# Learning a mixed acidic and greasy surface, one change at a time

The target is a bacterial transcriptional regulator of the Lrp/AsnC family, a group of DNA-binding proteins that control genes, often in response to amino acids. The binder is a minibinder, a single small protein of 65 residues.

The site poses a mixed chemical problem. One side is a target helix carrying the acids E120, E121 and D125 among the greasy residues L116, L124 and L128. Beside it runs a strand from S134 to F140, which offers backbone groups for pairing, the positive side chain of R137 and the aromatic face of F140. A loop containing I130, E131 and V133 joins the two. A binder must therefore answer charge, grease and exposed backbone within one small footprint.

The starting design meets the helix mainly with its own second helix and the strand with its third strand. Each step below was tried on the current lead, the best design so far. The structures are computed models, and so are the verdicts on binding, which come from a model's scoring of predicted interfaces and not from any experiment.

Target sequence: MPELDASDLAILARLQRDGRIANVDLAEEVSLSPSATLRRTKAMEAQGLISGYRAELDREQLGLELTVFIELTVSGHSRQSARELEEGLTAIPYVVAVHLVSGDADFLVEAVVPSLAVYEEVLLDRVLAIEPVSAARSIFVLRSALTRGPLPLEHLQPPTRPGGARKAHPGS

Starting binder sequence: MKLEIDAENATREEVIAAFREVLNGASKYSDETIDRLADLIERHGIKSAELEPGPDGALAYTLRR

Modelled complex:
């Protein structure tokens, strides 16, 4: 169970919005020294709480004009090879997410492709070639309002403390 | 309107005609799109297809082996 204080949560929230923020600017925003901020950040990286940093790319500028969700049904006697299916799905170009789901479908796949022709000729053709796949339902996204939002941290907020604010001290 | 196609007992031309009836109502899908779906149906032994029209010609489709 990680013990995260309000400063740790503020660091996480800011880094989710800008992973390239300079440490001195981050420290100013969370009201810590740069050395304390760096130490906390490095500790959360070492613990795996911060699992990585990635560039966020603009789909439109890259010509990735179509997002498709694919609900897959697989044969029941092939459930024991679910790992092989997952490996096969993740190896298909343009697949960006693969989920084993509850409900009527067995898997939910997200693909981001430049066109309907590429989706059908490259991605869907390969999905249907996977032997345990018995049905594929293609659902085309009309508009994406939010594709990868920041993870919520509100359940980790500490209880309100009376009189916990600290005054800044002048350094001269 | 949903359209269900019994692809197991239909010729390629019958499948194409059924797709055209649904997609011509939407007016946004090319003959190339219909040909690609027919190709997938033949190549993968698809027994049934279901088309679900949406707003602005959006389409969900299900191919079942």
């Amino acid at each position: 169970m990680p013990e995260l204080d309000a400063s740790d949560l503020a660091i996480l929230a800011r880094l989710q919005r800008d992973g390239r923020i300079a440490n001195v600017d981050l420290a100013e925003e969370v009201s810590l020294s740069p050395s304390a901020t760096l130490r906390r950040t490095k500790a959360m990286e070492a613990q795996g709480l911060i699992s990585g940093y990635r560039a966020e790319l603009d789909r439109e500028q890259l010509g990735l004009e179509l997002t498709v969700f694919i609900e897959l049904t697989v044969s029941g006697h092939s459930r024991q090879s679910a790992r092989e299916l997952e490996e096969g799905l993740t190896a298909i170009p343009y697949v960006v997410a693969v989920h084993l789901v509850s409900g009527d479908a067995d898997f939910l796949v997200e693909a981001v492709v430049p066109s309907l022709a590429v989706y059908e000729e490259v991605l869907l053709d390969r999905v249907l070639a996977i032997e345990p796949v018995s049905a594929a339902r293609s659902i085309f996204v009309l508009r994406s309002a939010l594709t990868r939002g920041p993870l919520p941290l509100e359940h980790l907020q500490p209880p309100t403390r009376p009189g916990g604010a600290r005054k800044a001290h002048p350094g001269s | 309107m949903k359209l269900e196609i019994d692809a197991e007992n239909a010729t390629r031309e019958e499948v194409i005609a059924a797709f055209r009836e649904v997609l011509n109502g939407a007016s946004k899908y090319s003959d190339e799109t219909i040909d690609r779906l027919a190709d997938l149906i033949e190549r993968h032994g698809i027994k049934s297809a279901e088309l679900e029209p949406g707003p602005d010609g959006a389409l969900a489709y299900t191919l079942r082996r």

## R36L + L40F + R65Y

Against the target, the R36L + L40F + R65Y variant was predicted to perform far worse than the current lead, so the starting design stayed in place. In that lead, R36 on helix 2 formed a salt bridge with the target's E120, and L40, one turn further on, packed on E120, L124 and D125. R65, at the end of the chain, used its side chain to hydrogen-bond the backbone of L128, E131 and V133. The model found no trustworthy placement for the variant, so its new contacts cannot be read. Losing two positive charges beside an acidic surface may have contributed, but the three changes cannot be separated.

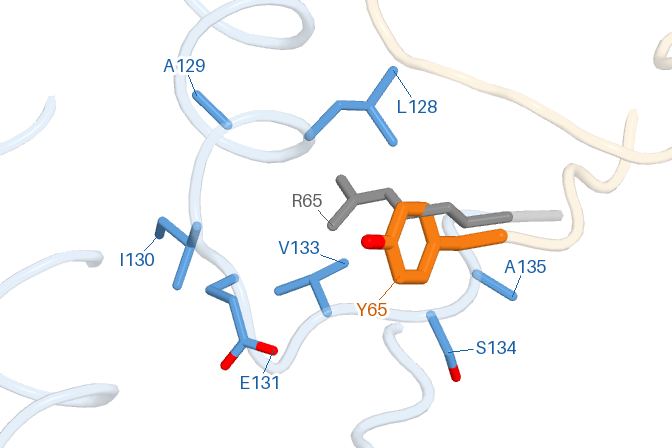
R65Y modelled on the earlier design's pose, with the old side chain in gray, the new one in orange and target residues, including L128, E131, V133 and S134, in blue. In every panel, a dashed line is a polar contact in that particular model; the text counts only contacts that most of the models share.

## R36F + E52W + R65M

In the R36F + E52W + R65M variant, predicted recognition of the target was far poorer, and the lead did not change. Besides R36 and R65, this step altered E52 on strand 2, which had paired its negative charge with the target's R137. All three replacements are uncharged, so every one of these charged partnerships was given up. That is a plausible reason for the result, though once again no reliable pose emerged to show what the new side chains did.

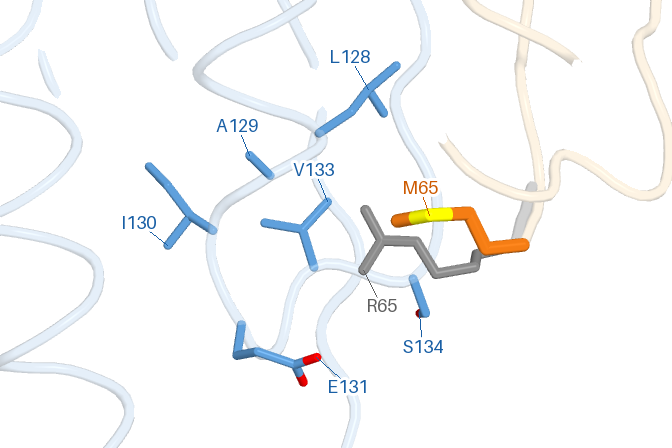
R65M near target residues L128, E131, V133 and S134.

## R43E + E52D + Y61N

The predicted outcome of R43E + E52D + Y61N was a loss of binding to the target, and the lead was kept. R43 on helix 2 had formed a salt bridge with D125; E43 placed a negative charge near that acid instead. D52 lost the steady contact E52 had made with R137. On strand 3, Y61 had hydrogen-bonded E120 and packed on L124, S138 and F140. N61 kept the backbone pairing with S138 and hydrogen-bonded Y119, but gave up the packing. Charge repulsion and the lost aromatic ring both probably hurt; their shares are unknown.

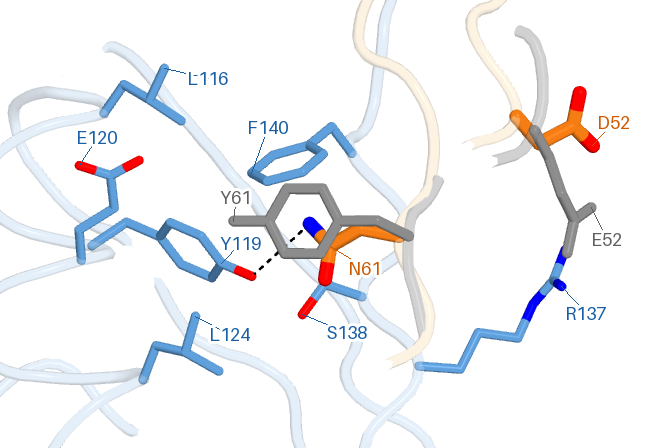
Y61N and E52D, with target residues E120, L124, R137, S138 and F140 among those shown.

## K47E + Y61F + L63P

The modelled consequence of K47E + Y61F + L63P was severely weakened binding, so nothing was carried forward. K47 on strand 2 had no steady contact with the target. Y61 was the aromatic anchor just described, and L63, two residues along strand 3, paired backbone to backbone with the target's A136. The variant had no dependable pose. Proline lacks the backbone N–H that other residues can offer in strand pairing, which makes L63P a reasonable suspect, but this combined step does not prove it.

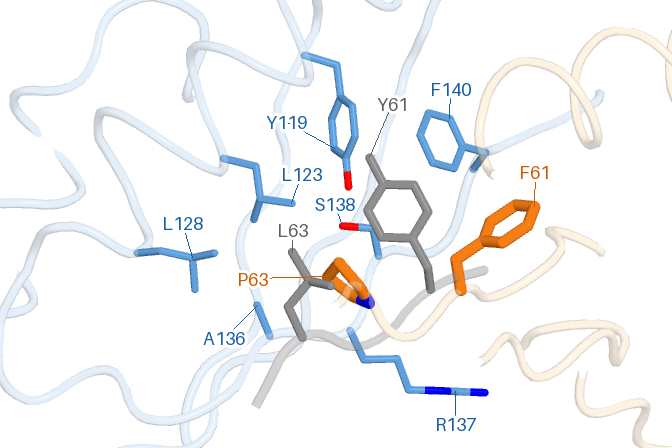
Y61F and L63P, with target residues A136, R137, S138 and F140 among those shown.

## H44F + G57I + Y61F

Per the model, binding after H44F + G57I + Y61F moved downward relative to the current lead, which remained in place. H44 on helix 2 had hydrogen-bonded both the side chain and backbone of D125 while packing on D125, L128 and A129. F44 kept the packing but not the hydrogen bonds. F61 likewise lost the hydrogen bond to E120, along with its side-chain packing, and retained only the backbone pairing with S138. I57, in a loop, gained contact with the target's L66 and F140. The added grease apparently did not repay the lost polar contacts.

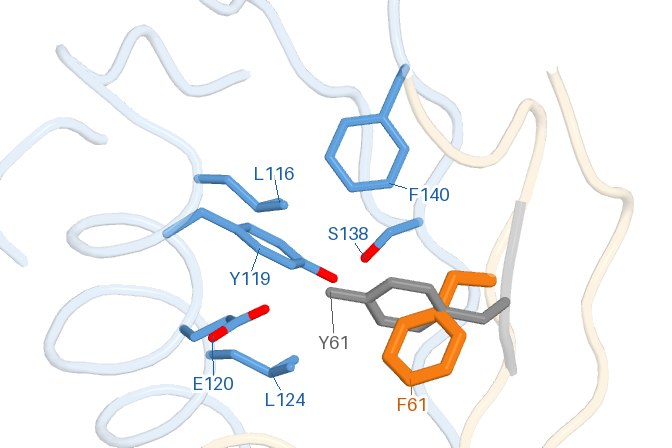
Y61F, with target residues E120, L124, S138 and F140 among those shown.

## L37F + E52K + R65K

Against the target, the L37F + E52K + R65K variant was predicted to perform worse than the current lead, and it was set aside. L37 on helix 2 had packed on E120, whereas F37 made only slight contact there. E52K replaced a negative partner for R137 with a positive residue and lost the contact, as expected for like charges. K65 fared better locally: its side chain still hydrogen-bonded the backbone of L128 and V133, now with I130 in place of E131. The loss may therefore lie more with the other two positions, though the step does not isolate them.

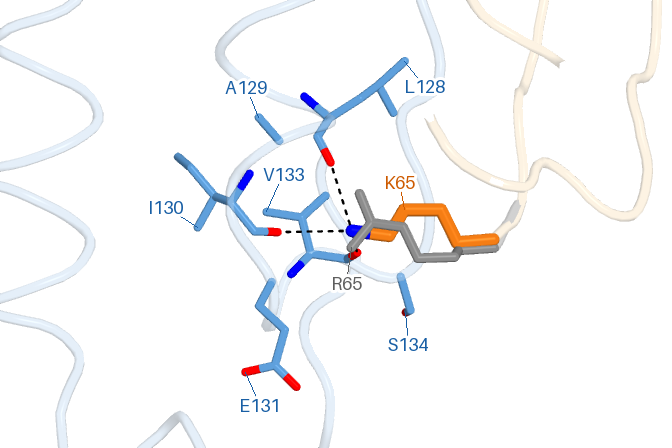
R65K near target residues L128, I130, E131, V133 and S134.

## R65V

In the R65V variant, predicted recognition of the target was far poorer, so R65 stayed. This change was made alone, so the effect belongs to position 65. V65 kept its backbone pairing with S134 and still packed on that residue, but all the side-chain hydrogen bonds to the backbone of L128, E131 and V133 disappeared. A short greasy side chain cannot make such bonds, and that is the likeliest reason for the large drop.

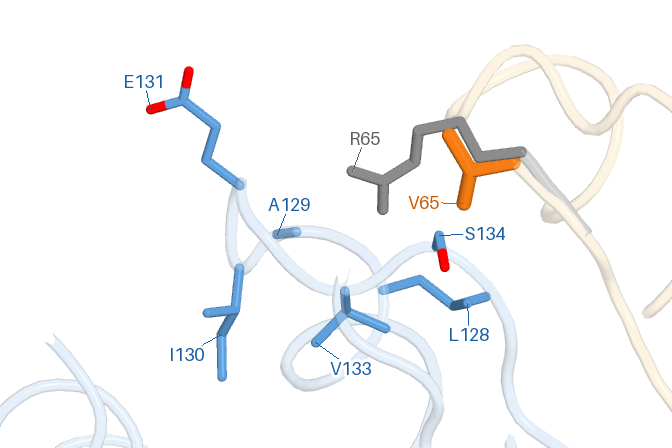
R65V near target residues L128, E131, V133 and S134.

## Y61V + L63A + R64Q

The predicted outcome of Y61V + L63A + R64Q was a large loss of binding to the target, leaving the lead as it was. These are three neighbors on strand 3. Y61 filled the space near L124 and F140, L63 paired with the backbone of A136, and R64 packed on A135. V61 and A63 are both smaller than what they replaced, so lost side-chain bulk may be part of the story. With no credible pose for the variant, the contacts cannot settle it.

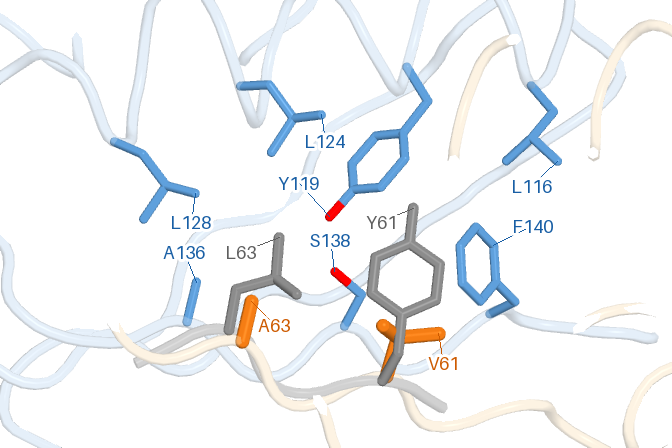
Y61V and L63A, with target residues L124, A136, S138 and F140 among those shown.

## L59Y

The modelled consequence of L59Y was strengthened binding, and Y59 was carried forward in a new current lead. L59 sits on strand 3 and had made only slight contact with S138 and F140. Y59 touched F140 just as lightly and no longer reached S138. The direct contacts therefore do not explain the gain. The change was made alone, so the credit is clear even though the mechanism is not.

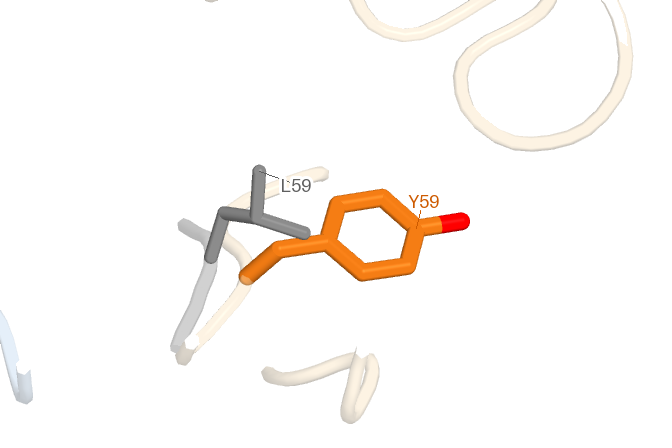
L59Y on strand 3, with no target residue close enough to be drawn.

## L3K + Y29F + T33S

Per the model, binding after L3K + Y29F + T33S moved upward relative to the current lead, and all three changes were carried forward alongside Y59. Position 3, on strand 1, had no steady target contact before or after. In this lead Y29, in a loop, had only grazed F140; F29 packed on L116, a good match of grease with grease. T33 on helix 2 had packed on L116, while S33 hydrogen-bonded E120. Nearby, L40 shifted its packing from E120 to L128. These new contacts suit the site, but the gain belongs to the set, not to any one member.

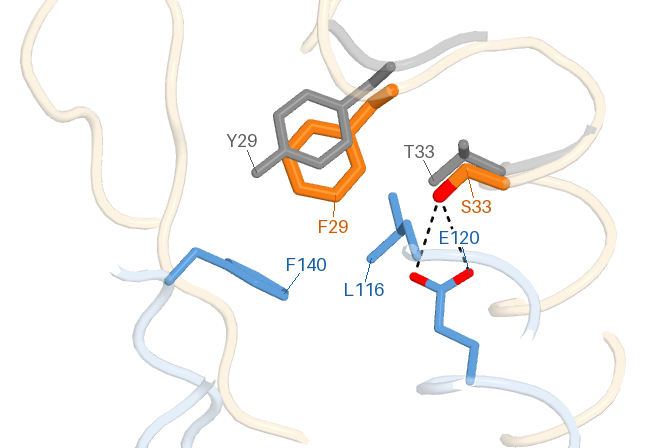
T33S and Y29F near target residues L116, E120 and F140.

## Y61W

Against the target, the Y61W variant was predicted to perform worse than the current lead, so Y61 was retained. W61 kept the backbone pairing with S138 and the packing on E120 and F140, and it added L116. It lost the hydrogen bond to E120 and the packing on L124, while R65 elsewhere lost its bond to the backbone of E131. Because this was a single change, it shows that aromatic bulk alone did not replace tyrosine. The missing hydrogen bond is a likely reason.

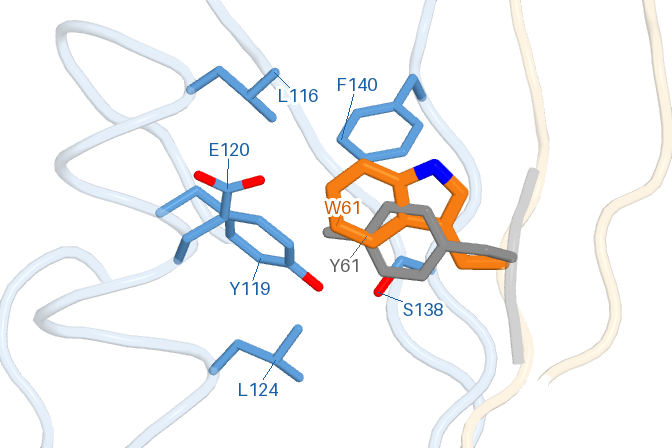
Y61W, with target residues L116, E120, L124, S138 and F140 among those shown.

## F29G + R36Q + R65L

In the F29G + R36Q + R65L variant, predicted recognition of the target was far poorer, and the lead stood. G29 has no side chain and lost the packing on L116. Q36 still packed on A117, but being neutral it could not keep the salt bridge with E120. L65 held its backbone pairing with S134 yet lost every side-chain hydrogen bond to the loop, just as V65 had. Three kinds of contact went at once, so the damage cannot be divided among them.

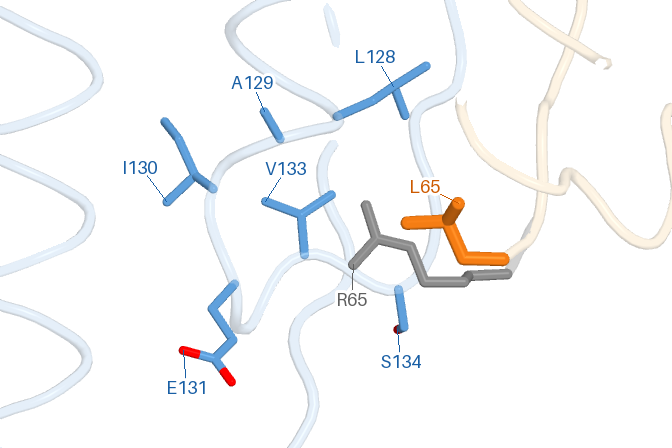
R65L near target residues L128, E131, V133 and S134.

## R65N

The predicted outcome of R65N was no real change in binding to the target. The lead was left unaltered, with R65 in place. N65 kept the backbone pairing with S134, the packing there and a side-chain hydrogen bond to the backbone of V133, but lost those to L128 and E131. L37 and L40 both gained packing on E120. Taken with R65V, this single change suggests that a polar side chain able to bond the loop backbone matters more here than positive charge itself.

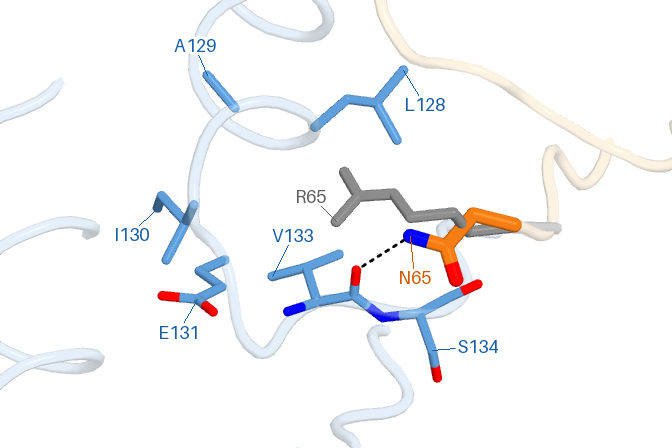
R65N near target residues L128, E131, V133 and S134.

## L63R

The modelled consequence of L63R was severely weakened binding, so L63 was kept. In the lead, L63's recorded contact was the backbone pairing with A136 in the middle of the strand. The model gave no pose it could stand behind for R63, so whether that pairing survived is unknown. A long, charged side chain may simply be poorly tolerated at this point. Since nothing else changed, the sensitivity itself belongs to position 63.

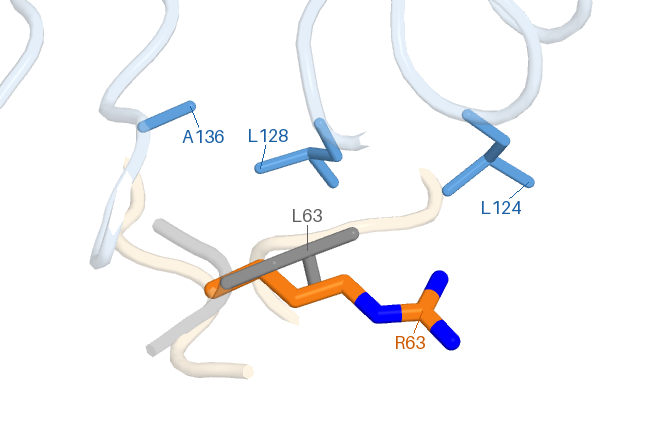
L63R near target residues L124, L128 and A136.

## S33Y + R43E + E52D

Per the model, binding after S33Y + R43E + E52D moved downward relative to the current lead, which was not replaced. Y33 packed on L116 and E120 but lost serine's hydrogen bond to E120. D52 this time kept the salt bridge with R137. E43 again set a negative charge near D125, where R43 had formed a salt bridge, and H44 lost its hydrogen bond to the backbone of D125. Repulsion at position 43 is the plainest candidate, although the variant also gained some contacts and the changes were not tested apart.

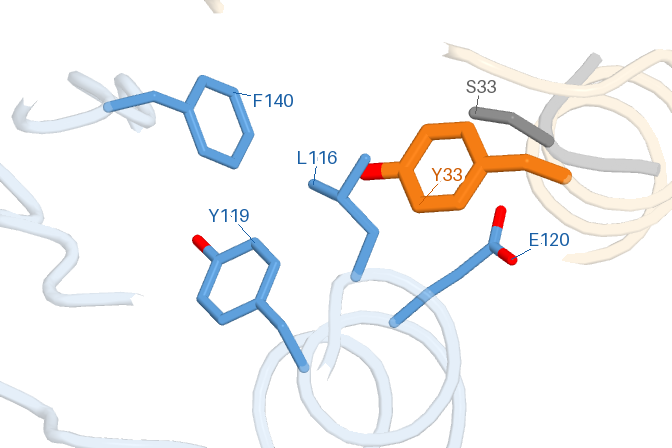
S33Y near target residues L116, Y119, E120 and F140.

## L37V + H44F + T62E

Against the target, the L37V + H44F + T62E variant was predicted to perform worse than the current lead, and none of it was adopted. V37 made the same slight contact with E120 as L37. E62, on strand 3, still packed on R137, as T62 had. F44 repeated its earlier behavior, keeping the packing on D125, L128 and A129 but losing both hydrogen bonds to D125. Y61 also lost its contacts with E120. Fewer polar contacts with the acidic helix probably explain part of the decline.

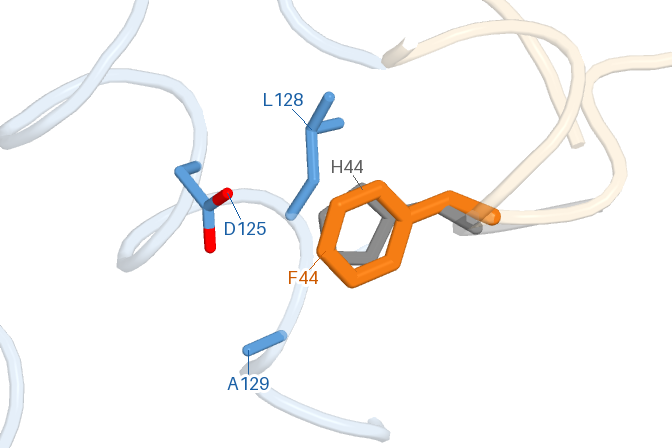
H44F near target residues D125, L128 and A129.

## I46L + Y61F + L63Q

In the I46L + Y61F + L63Q variant, predicted recognition of the target was far poorer, and the lead was unchanged. I46, in a loop, had made only slight contact with L128, so the change to a similar greasy residue there looks mild. Y61F removed the hydroxyl of the strand's key aromatic residue, and L63Q put a polar side chain at the position paired with A136. The model reached no convincing pose, so the contacts offer no firm explanation.

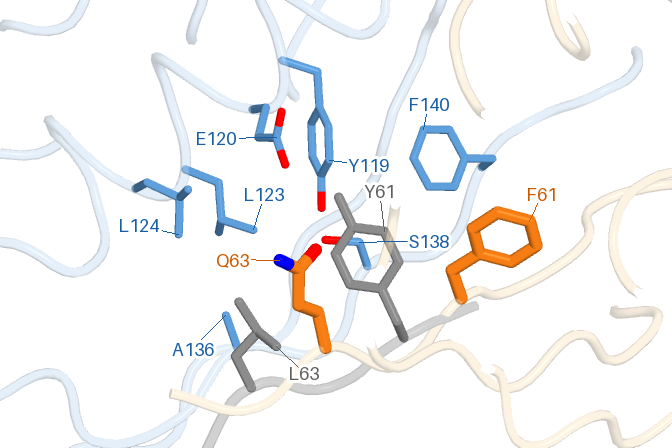
Y61F and L63Q, with target residues E120, L124, A136, S138 and F140 among those shown.

## The resulting design

The best design overall is the starting binder with L3K, Y29F, T33S and L59Y. It is predicted to bind far better than the start, with a confidently modelled interface, though real binding remains untested.

Final binder sequence: MKKEIDAENATREEVIAAFREVLNGASKFSDESIDRLADLIERHGIKSAELEPGPDGAYAYTLRR

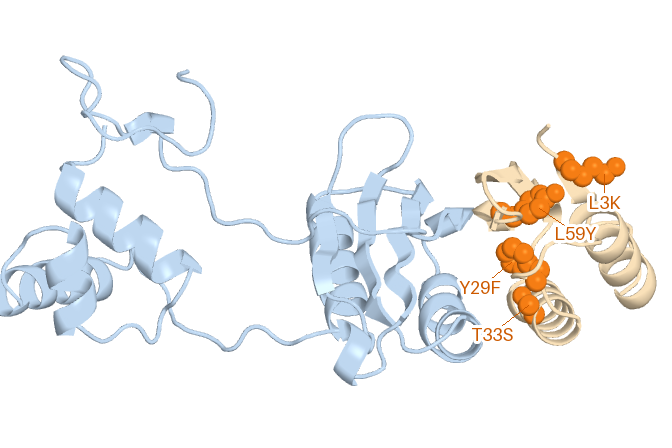
The whole final complex, with the target in pale blue, the binder in pale orange and the side chains that differ from the start as orange spheres.

## What this target wants from a binder

The predictions favor positive and hydrogen-bonding side chains facing the acidic target helix. R36 pairs with E120, R43 with D125, and H44 hydrogen-bonds D125. Every variant that replaced one of them was predicted to be worse, but always alongside other changes, so their separate weights are uncertain. Acid at position 43 is best avoided. Across from R137, E52 supplies the matching negative charge, with the same caution about combined changes.

Strand 3 carries the other half of the interface. At position 61 the predictions favor tyrosine, which joins aromatic packing to a hydrogen bond with E120; tryptophan alone was worse, and no other replacement appeared in a successful variant. At position 63 they favor leucine: arginine alone was very damaging, and proline, alanine and glutamine appeared only in variants that fared far worse. At position 65 the side chain should be able to hydrogen-bond the loop backbone. Arginine and asparagine performed about equally, while valine was far worse.

Around L116, phenylalanine at 29 and serine at 33 belong to a favorable set, but neither was proven alone. Tyrosine at 59 did help alone, for reasons the contacts do not reveal. The broad lesson is to match the acids with positive or hydrogen-bonding groups, keep the strand pairing intact, and avoid trading polar contacts for grease alone.